# Tuning a nanobody against an Id-2-related protein

The target is a DNA-binding protein inhibitor Id-2-related protein from Gammaproteobacteria, possibly a single domain of it. The site considered here spans helices and adjoining loops, and mixes acidic, basic and nonpolar side chains.

Target sequence: MKFNQEHIAELNLLLQFDLSSAATGIKVHNEAAEDVRNAVARLFAKGLCTKTDGGYLTDEGIEVAEHAEKVLRVLSA

Starting nanobody, 119 residues: QVQLQESGGGLVQAGGSLRLSCAASGIIISKKVVAWYRQTPGKQRERIAIISLLGRPDYVDSVKGRFTISRDDAKNTMYLQMNSLIPEDTAVYYCNLAIDVNGKAVEFWGRGTQVTVSS

Predicted starting complex, target first:
């Protein structure tokens, strides 16, 4: 089992949320690339963010985003 | 054919409780994301409760502490326990199931059940 391109798009979106501030969210505009718009909709459908175009992370979304950040940090070292 | 059927709505006095049920057929809800939405006239449908893939419930602030989402995978049914109801909770309530089909989120909806909270 390995990461595919859809997983990578979702991971990169999770990393765009500012984990140091609960007041900061994201918005994926209707004019964004289709793969980005589909990825944020998948995050919403999985219960990781609060709106179909982003919003804020849910509690589980925060936990998953923290793991994604740790993975990226280690693999980038 | 996937079908979601809500039940348990109705008229209740403020401060009261209701339990909504949503029975699924044509799809197994186990290991899938399940949610409850509500809609008042003139407003967009709002997701108020969700169980994530890892089984963690999450709620919008307006219902935290009063509403509880749960599931019984053996009965292929999800629930919404609604306590301490207030008139602002009056809405049509929908159950929702979401899956990923070829990279797109695909949603299934129930027909909705009316909840009316009188003062």
């Amino acid at each position: 089992m390995k990461f595919n391109q859809e997983h990578i798009a979702e991971l990169n979106l999770l990393l765009q949320f500012d984990l140091s501030s609960a007041a900061t969210g994201i918005k994926v505009h209707n004019e964004a690339a289709e793969d980005v718009r589909n990825a944020v909709a998948r995050l919403f459908a999985k219960g990781l963010c609060t709106k179909t175009d982003g919003g804020y992370l849910t509690d589980e979304g925060i936990e998953v985003a923290e793991h994604a950040e740790k993975v990226l940090r280690v693999l980038s070292a | 054919q996937v079908q979601l059927q809500e039940s348990g709505g109705g008229l209740v006095q403020a401060g009261g409780s209701l339990r909504l049920s949503c029975a699924a057929s044509g799809i197994i809800i186990s290991k899938k994301v399940v949610a409850w939405y509500r809609q008042t006239p003139g407003k967009q449908r709002e997701r108020i409760a969700i169980i994530s893939l890892l089984g963690r419930p999450d709620y919008v602030d307006s219902v935290k502490g009063r509403f509880t989402i749960s599931r019984d995978d053996a009965k292929n049914t999800m629930y919404l326990q609604m306590n301490s109801l207030i008139p602002e909770d009056t809405a049509v309530y929908y159950c929702n199931l979401a899956i990923d089909v070829n990279g797109k989120a695909v949603e299934f909806w129930g027909r909705g059940t009316q909840v009316t909270v009188s003062s």

All structures and binding effects described here are computed predictions, not measurements. Residues are numbered sequentially along each chain, not by an antibody scheme.

Each variant mutates the binder's antigen-binding loops (CDRs) and is compared with the baseline, the best design so far. The initial baseline is the starting nanobody, which has no reliable placement on the target.

## 1. L54W/R56K

L54W/R56K is expected to reduce affinity. In CDR2, Leu54 becomes a bulky indole and Arg56 trades its guanidinium for an amine. Neither design docks convincingly, so contacts cannot explain the loss, and the baseline stays.

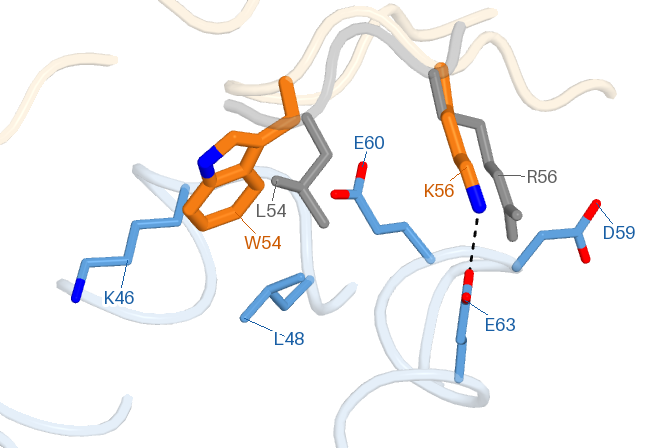
L54W/R56K near target Lys46, Asp59, Glu60 and Glu63, with old side chains in gray, new ones in orange and target residues in blue. Only one of the repeated predictions is pictured each time, with dashes for its possible hydrogen bonds; the description keeps to bonds found in a majority of the models.

## 2. N102Y/G103R

With N102Y/G103R, predicted affinity decreases. Two large side chains, one aromatic and one cationic, replace smaller residues in CDR3. Their partners on the target are uncertain, and both mutations are dropped.

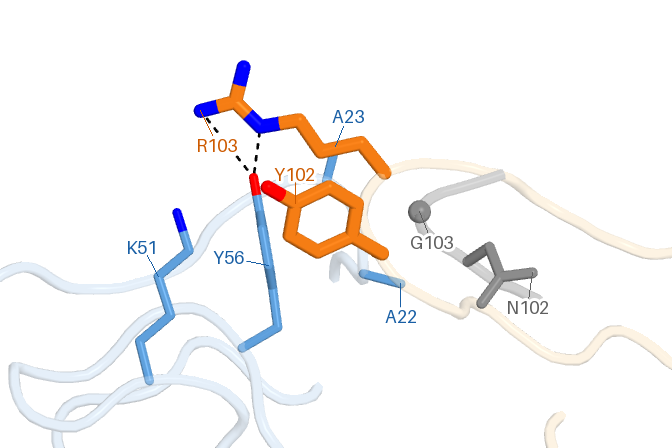
N102Y/G103R with target Ala22, Ala23, Lys51 and Tyr56, the old binder overlaid on the new pose.

## 3. V33G/G103K

Predicted binding is reduced by V33G/G103K. CDR1 loses a branched hydrophobic side chain while CDR3 gains a long, positively charged one. The binding mode remains unresolved, and either mutation could be responsible.

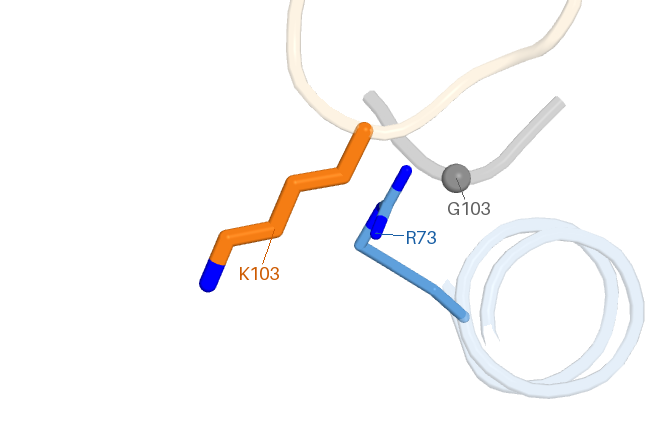
G103K with target Arg73, the old binder overlaid on the new pose.

## 4. D100G

D100G lowers predicted affinity. It removes a carboxylate from CDR3 and frees the backbone. A floppier loop may cost more to order on binding, though there are no dependable contacts to support that reading.

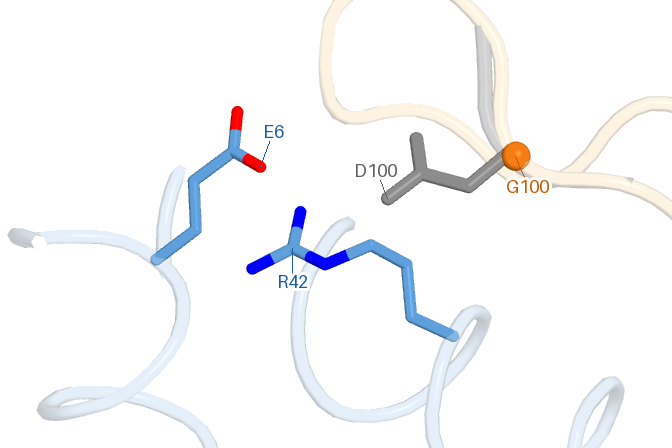
D100G with target Glu6 and Arg42.

## 5. R56Y/N102D

R56Y/N102D is expected to reduce affinity. Replacing the CDR2 arginine with tyrosine and adding an acid to CDR3 both make the binder more negative. Without a settled orientation, charge effects cannot be separated from those of shape.

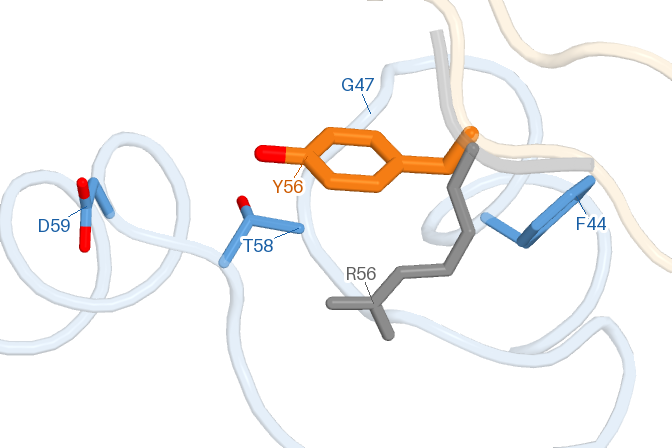
R56Y with target Phe44, Gly47, Thr58 and Asp59, the old binder overlaid on the new pose.

## 6. I99E/G103D

Predicted affinity decreases with I99E/G103D. CDR3 gains two carboxylates, one in place of a hydrophobic residue. Such groups are costly to bury without a partner, but the model is too uncertain to show whether that happens.

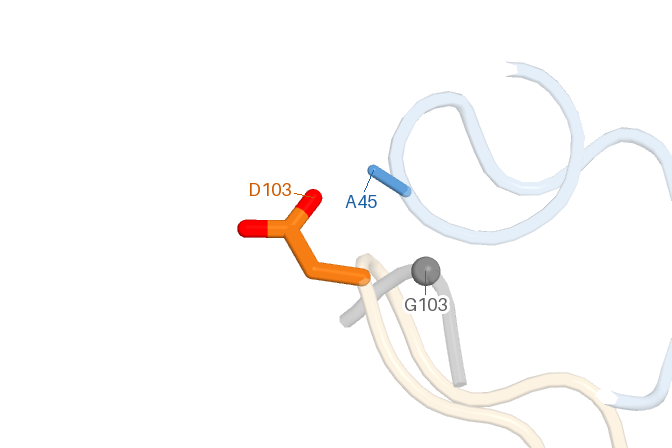
G103D with target Ala45, the old binder overlaid on the new pose.

## 7. G103Q

G103Q alone reduces predicted binding. Glutamine adds a long, neutral side chain to CDR3, so a loss at this position does not require added charge. Size or backbone restriction may matter, although no contact can be assigned.

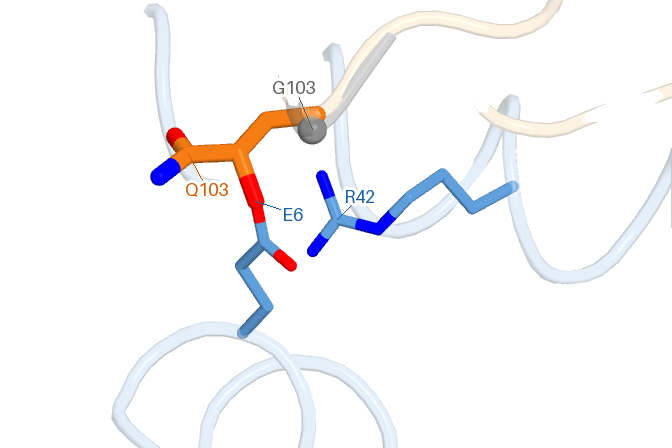
G103Q with target Glu6 and Arg42.

## 8. G103D

On its own, G103D also lowers predicted affinity. The aspartate is therefore unfavorable even with binder Ile99 intact. The complex is still poorly defined and offers no structural reason.

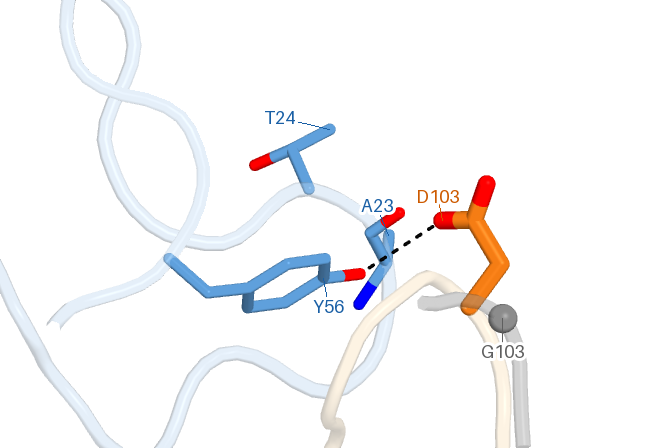
G103D with target Ala23, Thr24 and Tyr56, the old binder overlaid on the new pose.

## 9. D58I/A105D

D58I/A105D is expected to reduce affinity. CDR2 exchanges an acid for a hydrophobic residue, and CDR3 does the reverse. With no trustworthy interface, the cost cannot be traced to either swap.

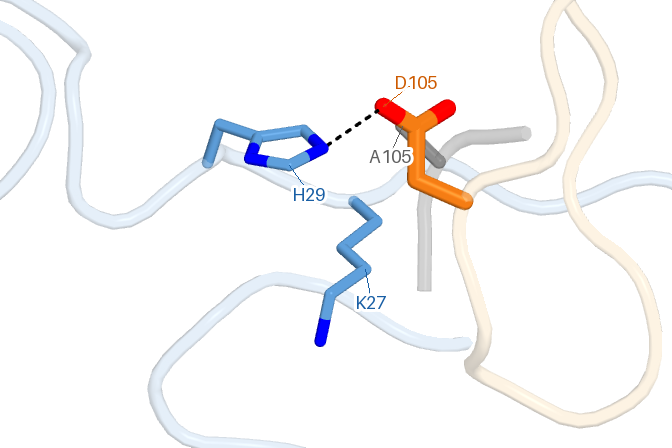
A105D with target Lys27 and His29, the old binder overlaid on the new pose.

## 10. S52Y/G103L

For S52Y/G103L, predicted binding is reduced. Small residues in CDR2 and CDR3 both become bulky. Crowding is a possible cause, but the binder's position is too doubtful to confirm it.

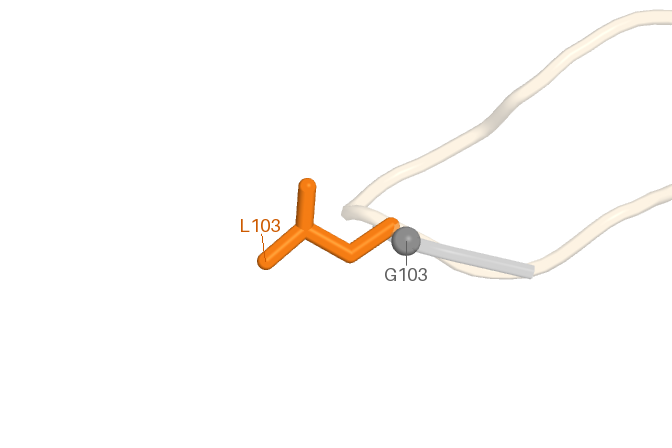
G103L with the old binder overlaid on the new pose and no target residue near enough to draw.

## 11. R56M

R56M decreases predicted affinity. Methionine keeps a long, flexible chain in CDR2 but lacks arginine's charge and hydrogen-bond donors. This suggests that the guanidinium is useful, though no partner can be identified here.

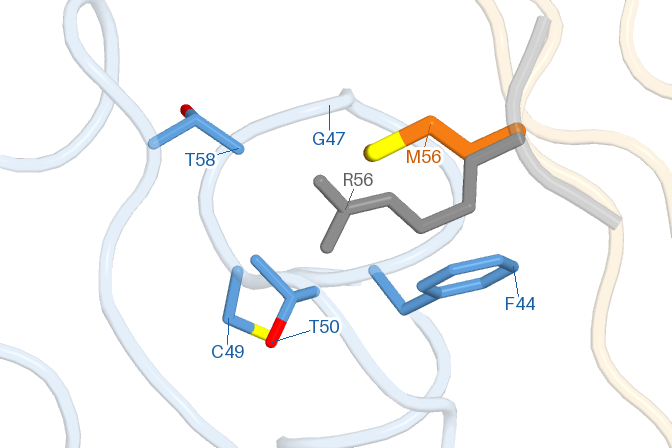
R56M with target Phe44, Gly47, Cys49, Thr50 and Thr58, the old binder overlaid on the new pose.

## 12. K104H

Predicted binding is reduced with K104H. A flexible cation in CDR3 becomes a shorter, mostly neutral ring. The uncertain docking leaves open whether reach or charge matters more.

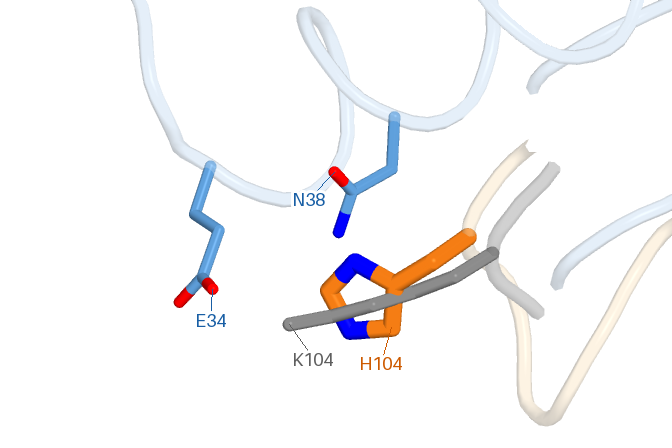
K104H with target Glu34 and Asn38.

## 13. V33Q/A98I

V33Q/A98I is expected to reduce affinity. CDR1 becomes more polar, while the base of CDR3 gains hydrophobic bulk. No reliable contacts distinguish the two effects.

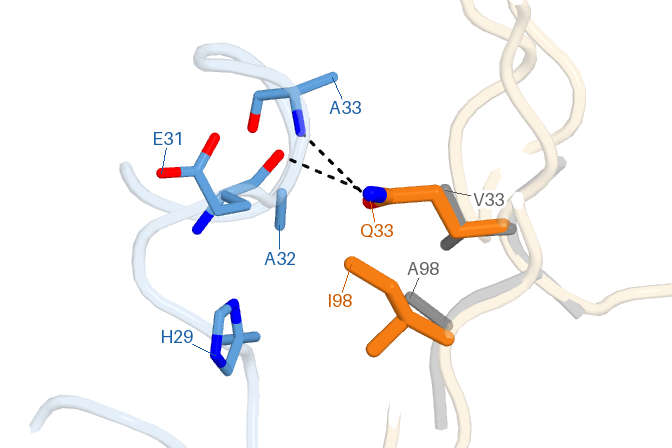
V33Q/A98I with target His29, Glu31, Ala32 and Ala33, the old binder overlaid on the new pose.

## 14. S52D/L53I

With S52D/L53I, predicted affinity decreases. CDR2 gains a negative charge, and the next side chain now branches closer to the backbone. No clear binding mode explains the result, and the starting nanobody remains the baseline.

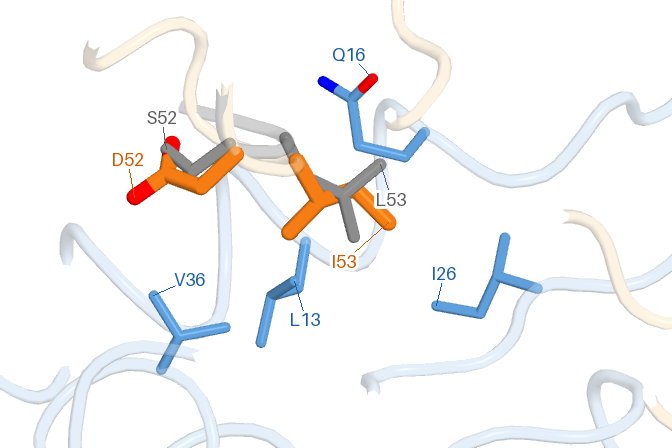
S52D/L53I with target Leu13, Gln16, Ile26 and Val36, the old binder overlaid on the new pose.

## 15. S52G/G103S

S52G/G103S is expected to enhance affinity. Unlike the baseline, this variant settles into a credible position on the target. In CDR2, Gly52 only grazes target Lys46 and Glu60, while Ser103 in CDR3 rests against target Glu6.

Removing the side chain at position 52 may let CDR2 approach more closely or bend differently. At position 103, serine offers a compact hydroxyl suited to a neighboring carboxylate, where aspartate might be repelled and larger residues crowded. Neither mutation is tested alone, so they share the credit, and both enter the baseline.

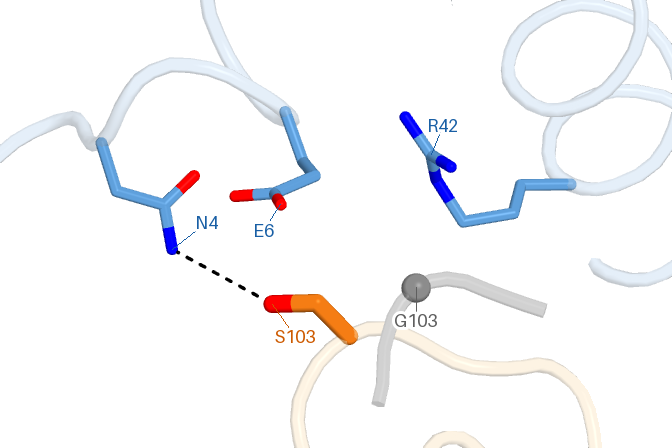
G103S with target Asn4, Glu6 and Arg42.

## 16. A98V/D100V

Predicted affinity increases with A98V/D100V. In CDR3, Ala98 only brushes target Ala45, whereas Val98 packs against both Phe44 and Ala45. Binder Asp100 lies against target Lys46 and forms a salt bridge with it; Val100 gives up that bridge and leans on target Arg42.

The interface also shifts elsewhere. Binder Val33 now meets target Gly47, binder Ala105 meets target Ala41, and binder Ser103 exchanges its packing against target Glu6 for a hydrogen bond. The binder's framework Arg47 loses both its packing and its hydrogen bond to the backbone at target Phe44.

Better nonpolar contact along this helix plausibly outweighs the losses, since exposed salt bridges often contribute little and arginine has an aliphatic stem to pack against. Glycine at position 100 could offer no such surface. The two valines are carried forward together, their separate contributions unknown.

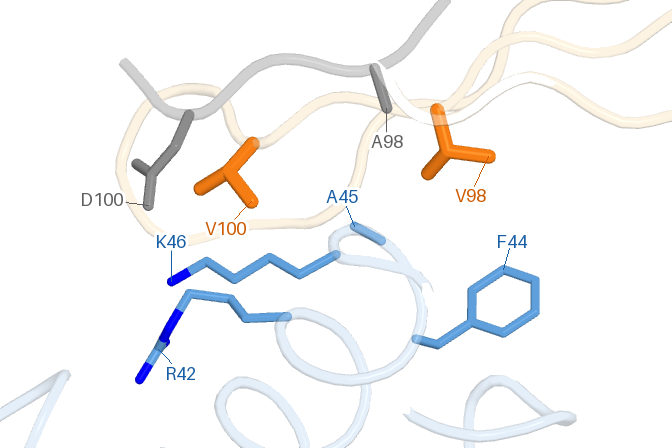
A98V/D100V with target Arg42, Phe44, Ala45 and Lys46.

## 17. I99F

Predicted binding is improved by I99F. Both the old and the new CDR3 residue make only glancing contact with target Ala45, so the contacts do not explain the gain. The aromatic ring might help shape the loop between the two valines. Phe99 joins the baseline.

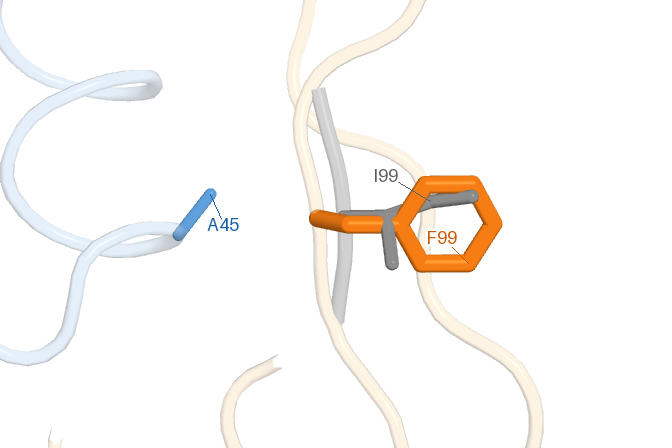
I99F with target Ala45.

## 18. G52A/R56N

G52A/R56N is expected to reduce affinity. In CDR2, Gly52 scarcely reaches target Glu60, whereas Ala52 presses against Gly47 and Glu60. Binder Asn56 retains arginine's packing and backbone hydrogen bond with target Glu60 and adds hydrogen bonds to Glu60 and Glu63, but loses the salt bridge to Glu63. Binder Asp58 also gains contact with target Thr58.

Extra contacts need not mean stronger predicted binding. A neutral amide may complement this acidic patch less well than arginine, or the alanine methyl may strain a close fit. Neither mutation is kept.

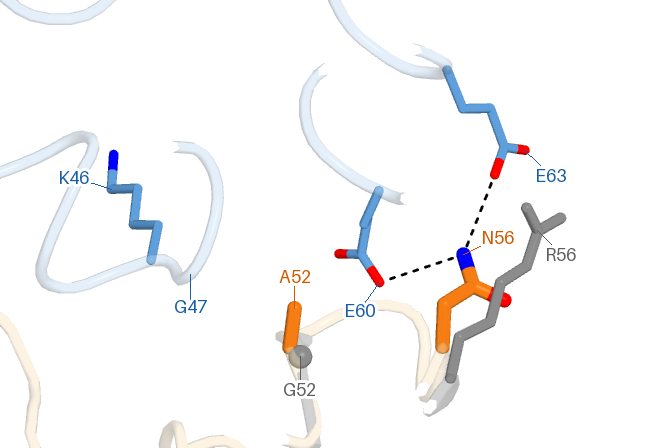
G52A/R56N with target Lys46, Gly47, Glu60 and Glu63.

## 19. L54H/S103Y

With L54H/S103Y, predicted affinity decreases sharply. In the baseline, CDR2 Leu54 lies against target Glu60 and makes a backbone hydrogen bond to it. CDR3 Ser103 hydrogen-bonds to target Glu6 and has a backbone hydrogen bond with Arg42.

The variant can no longer be placed reliably, so its new contacts are unknown. Tyrosine may be too large for the space serine occupies, and histidine may disturb CDR2 around target Glu60. Either could be responsible, and both are discarded.

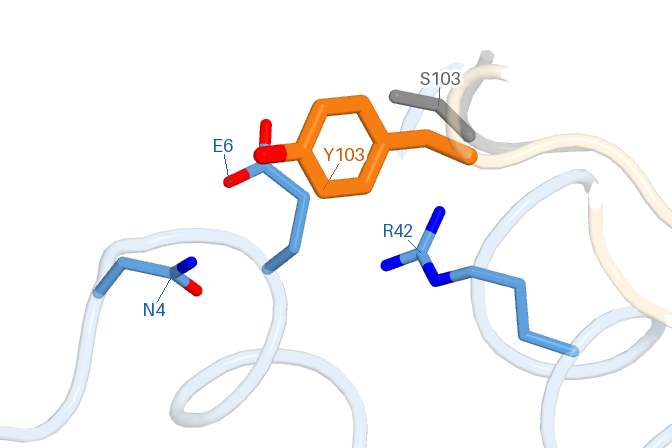
S103Y with target Asn4, Glu6 and Arg42.

## The resulting design and what the target favors

The best design is variant 17, which carries S52G/A98V/I99F/D100V/G103S. Its predicted binding is greatly improved over the start, although its modelled interface is only moderately certain.

Final sequence: QVQLQESGGGLVQAGGSLRLSCAASGIIISKKVVAWYRQTPGKQRERIAIIGLLGRPDYVDSVKGRFTISRDDAKNTMYLQMNSLIPEDTAVYYCNLVFVVNSKAVEFWGRGTQVTVSS

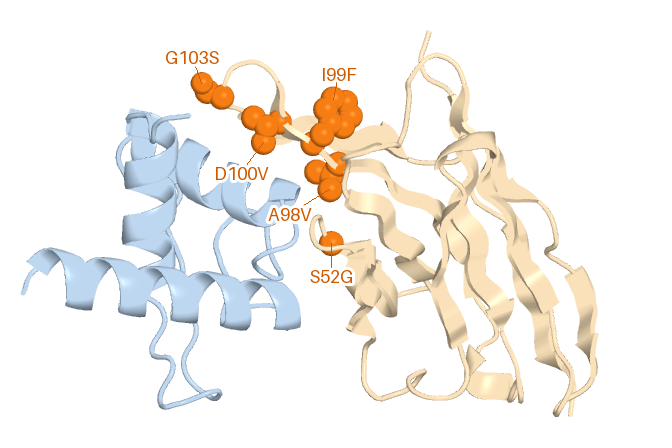
The whole final complex, with the target in pale blue, the binder in pale orange and side chains that differ from the start as orange spheres.

The predictions favor a CDR2 that fits closely around the target's acidic patch. Binder residues Leu53 through Arg56 make backbone hydrogen bonds to target Glu60, the leucines at 53 and 54 pack against target Lys46 and Glu60 respectively, and Arg56 pairs with target Glu63. Glycine at 52 and arginine at 56 appear to suit this arrangement. Binder Asp58 hydrogen-bonds to the backbone of target Asp59, despite the closeness of their like charges.

Along the neighboring helix, the predictions favor compact nonpolar side chains: binder Val98 on target Ala45, Val100 on Arg42 and Lys46, and Ala105 on Ala41. Binder Val33 covers target Lys46 and Gly47, and binder Lys104 rests on target Asn38. A small hydroxyl at binder position 103 suits target Glu6, while phenylalanine is preferred at 99 for reasons the contacts do not reveal.

The predictions argue against bulky or charged residues at binder position 103, glycine at 100, histidine at 104 and the replacements tried for Arg56. They also caution against enlarging position 52 or putting aromatic rings at 54, though that evidence comes only from paired mutations.